# Tuning a helical minibinder against a DUF4259 protein

A tyrosine on a loop stands out from the aspartates and glutamates that dominate this site on a DUF4259 domain-containing protein from Bacillales. The starting minibinder has 73 residues and faces the site with two arginine-rich helices. Every structure and outcome here is a computational prediction, and none comes from a binding experiment.

Target sequence: MGAWGIKAMESDEGLDLLGVIKELLPCETVDLSELMAKLRADDFLYDETVLGLAELYLEFQENGGWDYDYEEEERSLKQVRAFTADRAALEALLQHLKDIWNDIEEGSGERDLVELWQESSSWDEWRAHVQQLMEKLDARLVQER

Starting binder: MASRRERRRRLARQFRRLIKAAERFFIYLRLFLEEIRSGGGHRRVRHYFIQLKLKFRRLRRALRRFMRLAAAI

Co-folded model of the target and the binder:
């Protein structure tokens, strides 16, 4: 099984993303632009991980942290005290979500992730989740620098 | 600048991710081939094919990252 829920962080790709973030420890601040650059350099910034980044960023802003404890190590995600992002990073993230959403609306099936979810009984829930992520990011861009 | 110990830890961690990616790929490869052999319907065959394609891409990415970390040791 590659996913156990509709959220990207409920998938193998989400667990991979957490692994990359743990490489930043013991640094207590994660910066979105730097993280995206690191992921892009590894060819690790794509549809699934972009959704996961949006989830992680928004969850951190809403809850002040994450409740993911994938491995029992000296390095814990609870060490992360801030998740910062400049406007350009948030705009890039949102644009990628919009590109996914355009494929959803056009029904072209060019994105494998979209086609996979279209076949699922959870399609409506997944679509709504993607839309919610876009709306939350857009709202933060309106309110924040 | 990452220490030698830290670079080795990153490599070991990435190796574990690579192995898990490979396991997922072969699971879906087997499921895909079994569905074809059993004469499964178009929808089920396509489902496993899409999963297989996604797991292959994940495996390829994990391997690329592993090789880069290994070269930096």
């Amino acid at each position: 099984m590659g996913a156990w829920g509709i959220k990207a962080m409920e998938s193998d790709e989400g667990l991979d993303l957490l692994g990359v973030i743990k490489e930043l420890l013991p640094c207590e601040t994660v910066d979105l632009s730097e993280l995206m650059a690191k992921l892009r350099a590894d060819d690790f910034l794509y549809d699934e991980t972009v959704l996961g980044l949006a989830e992680l960023y928004l969850e951190f802003q809403e809850n002040g942290g994450w409740d993911y404890d994938y491995e029992e190590e000296e390095r814990s995600l609870k060490q992360v005290r801030a998740f910062t992002a400049d406007r350009a990073a948030l705009e890039a993230l949102l644009q990628h979500l919009k590109d996914i959403w355009n494929d959803i609306e056009e029904g072209s099936g060019e994105r494998d992730l979209v086609e996979l979810w279209q076949e699922s009984s959870s399609w409506d829930e997944w679509r709504a989740h993607v839309q919610q992520l876009m709306e939350k990011l857009d709202a933060r861009l309106v309110q924040e620098r | 600048m990452a220490s030698r110990r830290e670079r080795r830890r990153r490599l070991a961690r990435q190796f574990r991710r690579l192995i898990k990616a490979a396991e997922r790929f072969f699971i879906y490869l087997r499921l895909f081939l079994e569905e074809i052999r059993s004469g499964g319907g178009h929808r089920r065959v396509r489902h496993y094919f899409i999963q297989l394609k996604l797991k292959f891409r994940r495996l390829r990415r994990a391997l690329r990252r592993f090789m880069r970390l290994a070269a930096a040791i």

All mutations are in the binder. Each candidate is built on the current lead and compared with it, beginning with the starting design.

## R17F+R65N

The calculation disfavors R17F+R65N. In the lead, R17 on helix 1 forms a salt bridge with target D16, and R65 on helix 2 pairs with target E23 and D42. The candidate has no reliable placement on the target. Losing a charged anchor from each helix may be responsible, but the two effects cannot be separated.

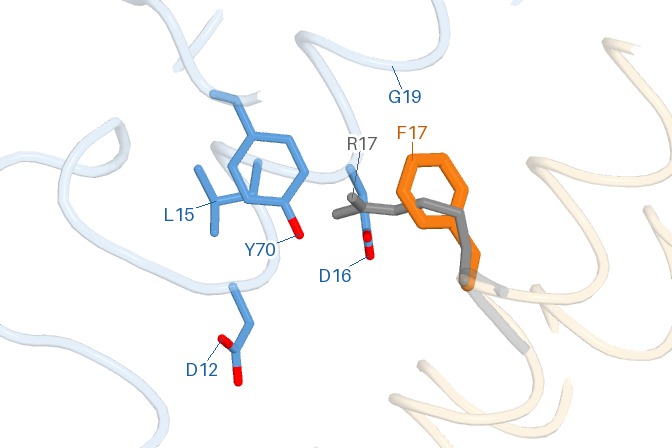
R17F overlaid on the lead's pose near target L15, D16 and G19, with the old side chain gray, the new one orange and target residues blue. Only one of the repeated predictions is pictured each time, with dashes for its possible hydrogen bonds; only those that persist from model to model count as bonds in the text.

## Q51Y

Q51Y is disfavored too. Q51, on helix 2, rests against target L116, and with tyrosine the binding mode becomes uncertain. A ring might seem a good partner for leucine, but it may be too bulky here.

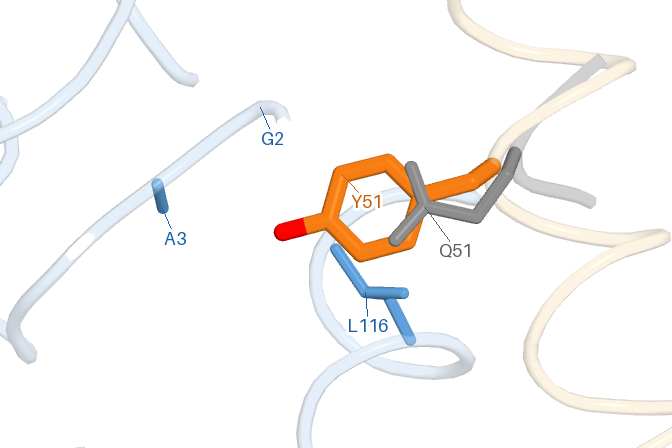
Q51Y beside target G2, A3 and L116.

## R46K+K53R+R58Y+R61G

R46K+K53R+R58Y+R61G is disfavored by the calculation. The conservative swaps extend their salt bridges: K46 reaches target E119 as well as E115, and R53 reaches E115 as well as D112. Y58 lies against target E13 and Y46 but gives up arginine's pairing with D12 and D16, while G61 loses the hold on target D43, F44 and Y46. Any of these helix 2 changes could contribute.

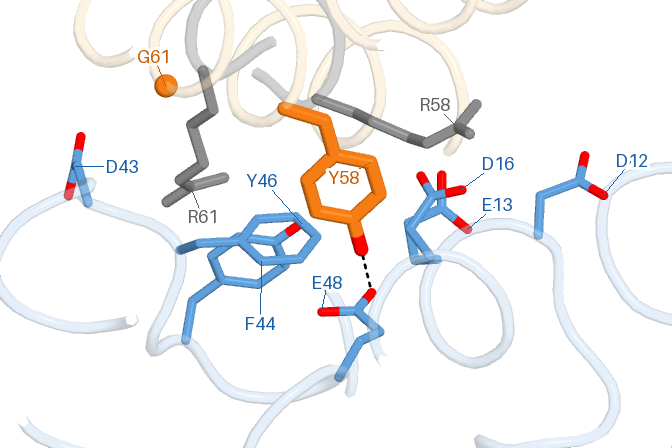
R58Y and R61G with target D12, E13, D16, D43, F44 and Y46.

## E6Q

E6Q makes essentially no difference to the calculation. E6, early in helix 1, pairs with target R75, whereas the neutral glutamine only grazes target L25 and P26. That peripheral salt bridge appears dispensable, and the lead stays.

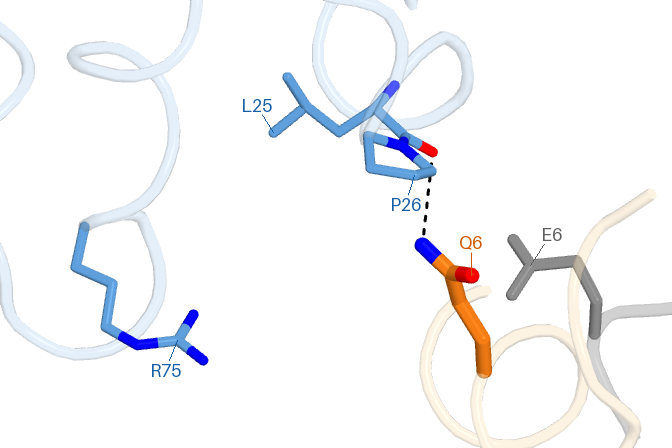
E6Q near target L25, P26 and R75.

## K20R+R64N

With K20R+R64N, the prediction is again about level. K20 on helix 1 has no consistent partner, and arginine merely brushes target E71. On helix 2, N64 drops the hydrogen bond that R64 makes to the backbone of target D42. Neither mutation is kept.

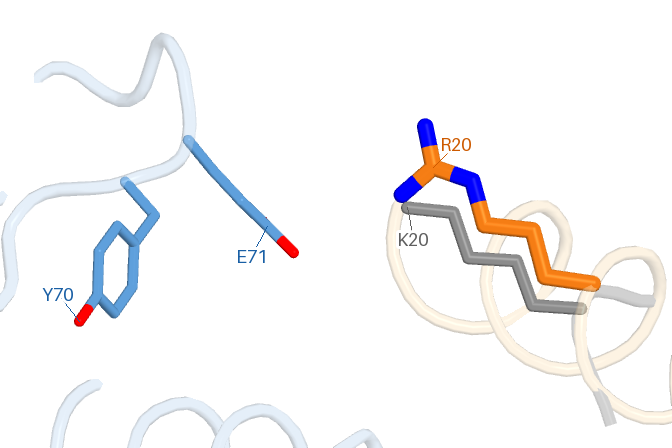
K20R beside target Y70 and E71.

## E6D+L54F+R58A+R68F

The calculation strongly disfavors E6D+L54F+R58A+R68F. The candidate strips out the arginines that pair with target D12 and D16 (R58) and D42 (R68). It also enlarges L54 where it meets target D112 and shortens the acid facing R75. No dependable complex emerges, plausibly because helix 2 loses charge and fit together.

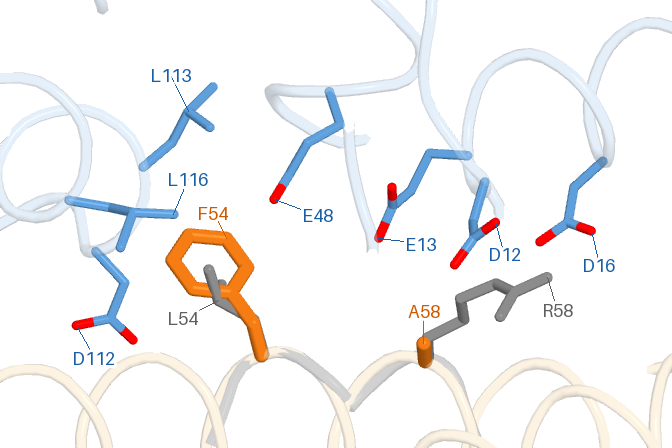
L54F and R58A overlaid on the lead's pose, with target D12, E13, D16, D112 and L116.

## R17F+R24N+I27Y+R46K

R17F+R24N+I27Y+R46K is neither favored nor disfavored. On helix 1, F17 trades the salt bridge with target D16 for packing against D16 and G19, and N24 holds target D12 by a hydrogen bond instead of an ion pair. Y27 skims target M1, which isoleucine does not steadily reach, and K46 keeps the bridge to target E115. The lead is unchanged, but helix 1 seems able to spare these charges.

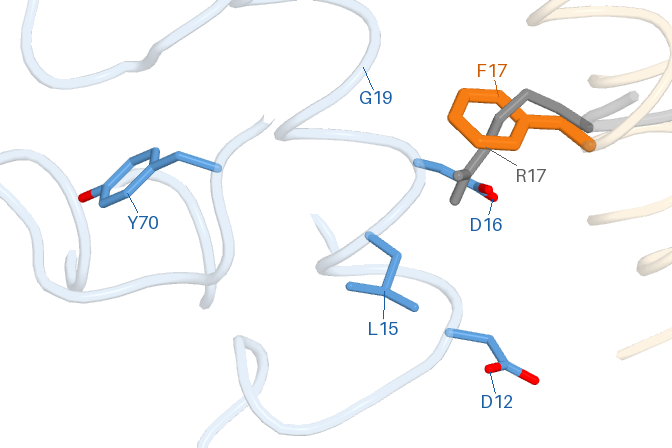
R17F with target L15, D16 and G19.

## R61G

The calculation favors R61G, which becomes the current lead. R61, on helix 2, lies across target D43, F44 and Y46, with a salt bridge and a backbone hydrogen bond to D43. Glycine makes only glancing contact with target D42 and F44.

Those losses do not explain a gain. Removing a long side chain may let the binder settle differently: R64 now packs against target D42, R46 against E115, and R10 hydrogen-bonds to the backbone of L25. Since R61G helps alone, the setback in R46K+K53R+R58Y+R61G probably comes from its companions.

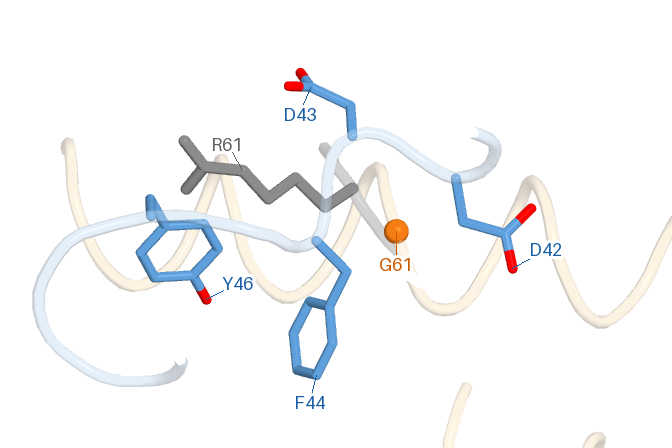
R61G beside target D42, D43, F44 and Y46.

## E6G+K20R+R46L+K55E

E6G+K20R+R46L+K55E is heavily disfavored. In this lead, E6 pairs with target R75, K20 with E71 and R46 with E115, while K55 sits loosely near D12 and E13. The candidate cannot be placed with any certainty. Leucine cannot form the bridge to E115, and E55 brings an acid toward two target acids, so worse charge matching is a reasonable suspect.

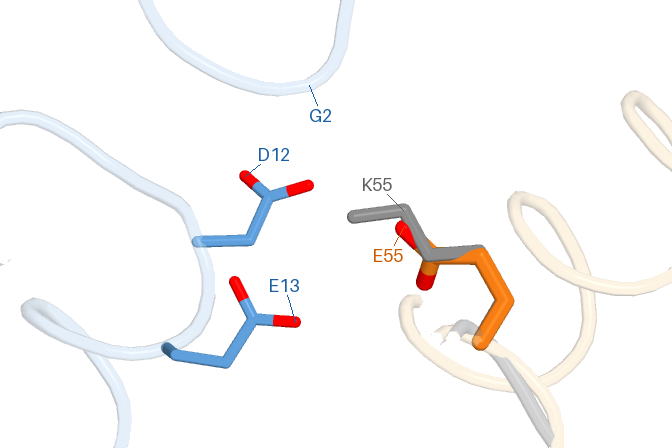
K55E overlaid on the lead's pose near target G2, D12 and E13.

## A21Q+L54I+R58H+R64N

A21Q+L54I+R58H+R64N comes out disfavored. Q21 adds a helix 1 hydrogen bond to target D16, and I54 sits more firmly on target D112 and L116 than leucine does. H58 swaps the salt bridges with target D12 and D16 for contacts with E13 and Y46, and N64 largely lets go of target D42 and D43. The new contacts apparently fail to offset the losses.

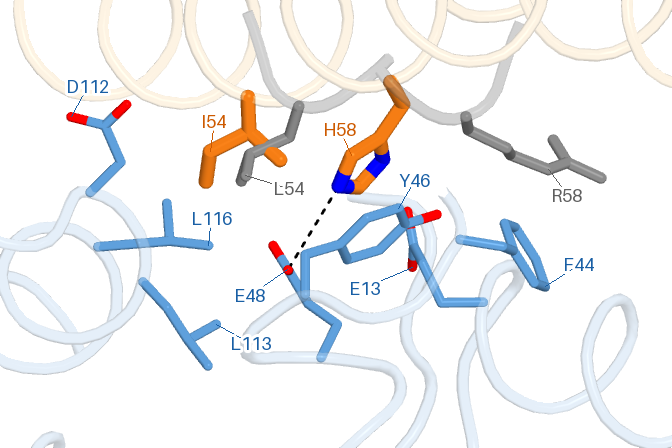
R58H and L54I with target E13, Y46, D112 and L116.

## A21Q

On its own, A21Q is strongly disfavored by the calculation. A21 has no stable target contact, and glutamine leaves the binding mode unresolved. It may crowd the region around target D16, although the preceding candidate accommodates it alongside a smaller residue at 58. The contacts do not settle the cause.

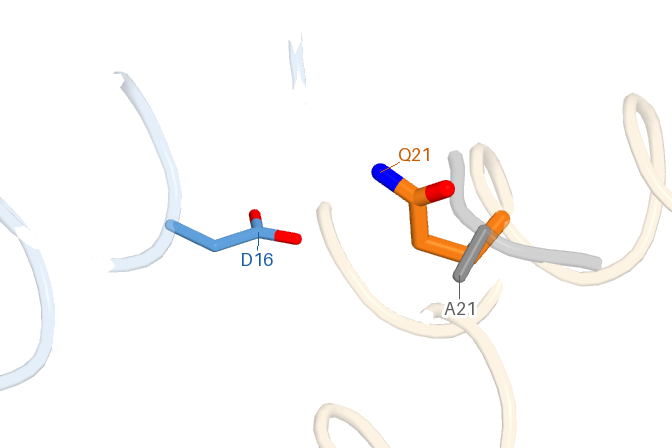
A21Q near target D16.

## L54Y

The calculation disfavors L54Y. Leucine lightly touches target E13, E48, D112 and L116, whereas tyrosine packs against target Y46 and L113. The contact is closer, but the larger ring may keep helix 2 from seating well.

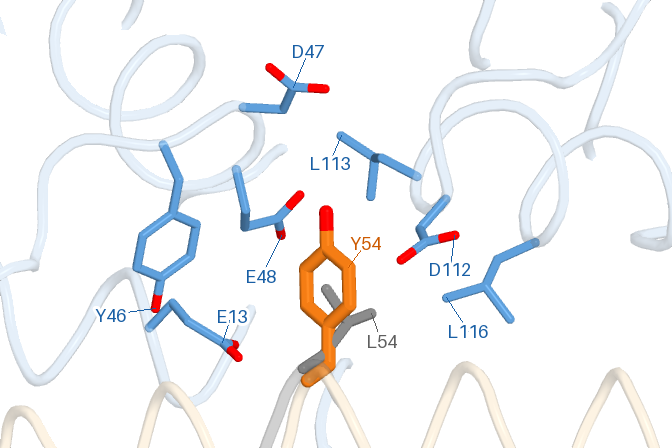
L54Y among target Y46, E48, D112, L113 and L116.

## R57K+R65K

R57K+R65K is strongly favored, and both mutations enter the current lead. K57 keeps the packing on target Y46 but loses the salt bridge with D43. R65 rests on target V20 and D42 in the previous lead, while K65 forms salt bridges with E23 and D42, despite the nearby positive charge of target K38. Binder R24 also gains a bridge to target D16.

Lysine's slimmer tip may fit this end of helix 2 better while preserving its charge. Neither mutation is tested alone, so the credit belongs to the pair.

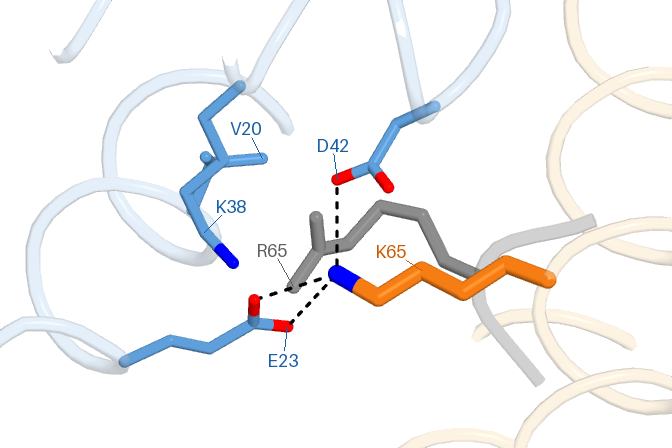
R65K with target V20, E23, K38 and D42.

## H47I+R58F

H47I+R58F is disfavored by the calculation. Position 47 moves its contact from target L116 to E119. F58 spreads over target D12, E13, D16 and F44 but cannot keep arginine's bridge to D16. On helix 1, R17 switches from target E23 to D16, and R24 loses D16. The broader packing does not seem to compensate in this setting.

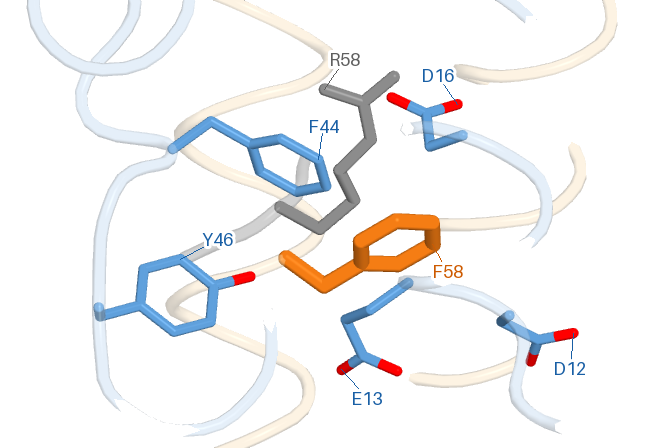
R58F with target D12, E13, D16 and F44.

## Q51V+K55N+R58H+R64E

The calculation disfavors Q51V+K55N+R58H+R64E by a wide margin. V51 loses glutamine's hydrogen bonds to the backbone of target M1 and G2, and N55 loses the salt bridges with target D12 and E13. H58 holds target D16 by a hydrogen bond in place of an ion pair. E64 abandons the bridge to target D43 and puts an acid against D42. Together these changes probably leave helix 2 poorly matched to the acidic surface.

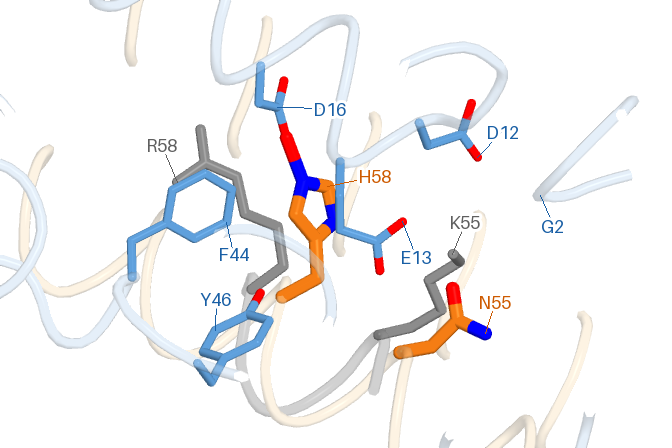
R58H and K55N near target D12, E13, D16 and F44.

## R17F+R24Y+H47I+R58F

R17F+R24Y+H47I+R58F is favored by the calculation and becomes the current lead. F17 leaves arginine's contacts with target G19 and E23 to lie against L15 and D16. Y24 replaces the salt bridges to target D12 and D16 with a hydrogen bond to D12 and packing on M1, G2 and D12. I47 and F58 make the same contacts as in H47I+R58F. The binder shifts, and its R9 gains a bridge to target E74.

Because H47I+R58F is disfavored on the same lead, R17F+R24Y jointly makes the difference. The three rings may work together to cover the target helix bearing D12 and D16.

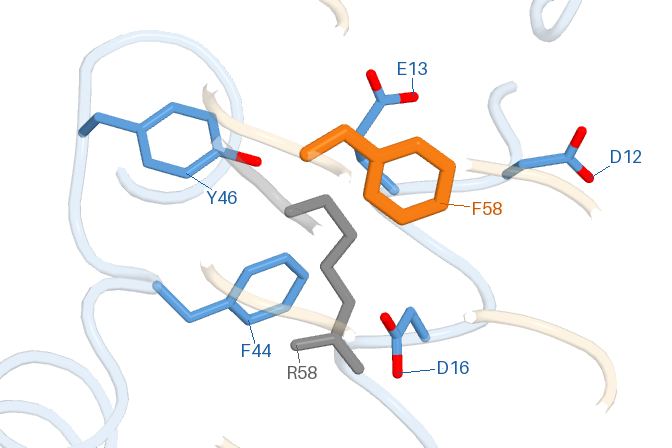
R58F among target D12, E13, D16, F44 and Y46.

## The resulting design

The best design overall carries R17F+R24Y+H47I+R57K+R58F+R61G+R65K. The calculation strongly favors it over the start and models its interface with confidence.

Final binder: MASRRERRRRLARQFRFLIKAAEYFFIYLRLFLEEIRSGGGHRRVRIYFIQLKLKFKFLRGALRKFMRLAAAI

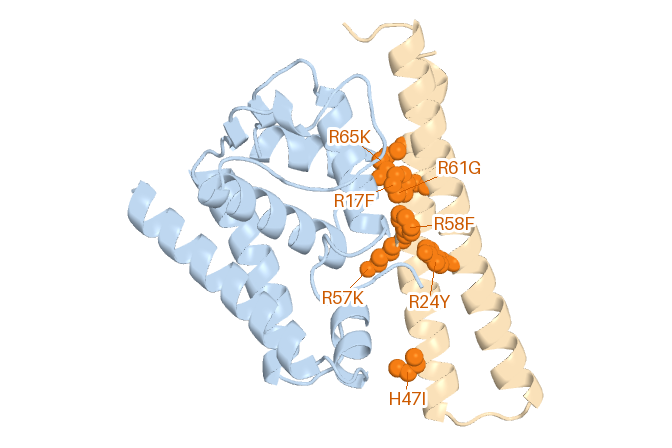
The whole final complex, with the target pale blue, the binder pale orange and side chains that differ from the start as orange spheres.

## What this target wants

The predictions favor an aromatic patch surrounded by positive charge. Binder F17, Y24 and F58 cover the stretch from target D12 to D16, with F58 also reaching F44. They are favored as a group, and replacing R58 without the two helix 1 rings appears only in disfavored candidates.

Around that patch, the favored design keeps basic side chains: R43, R46 and K53 for target E119, E115 and D112, K55 for target E13, and R64, K65 and R68 for the acids D16, E23, D42 and D43. Helix 1 adds R9, R13 and R16 along the target's acidic loop from E71 to E74. Lysines at 57 and 65 are preferred as a pair, and glycine beats arginine at 61 beside the loop carrying target Y46.

Where helix 2 meets target D112 to L116, the predictions favor keeping the moderate size of I50, Q51 and L54. They argue against tyrosine at 51 or 54 and glutamine at 21. Acids at 55 or 64 also look risky, although both are tested only alongside other mutations.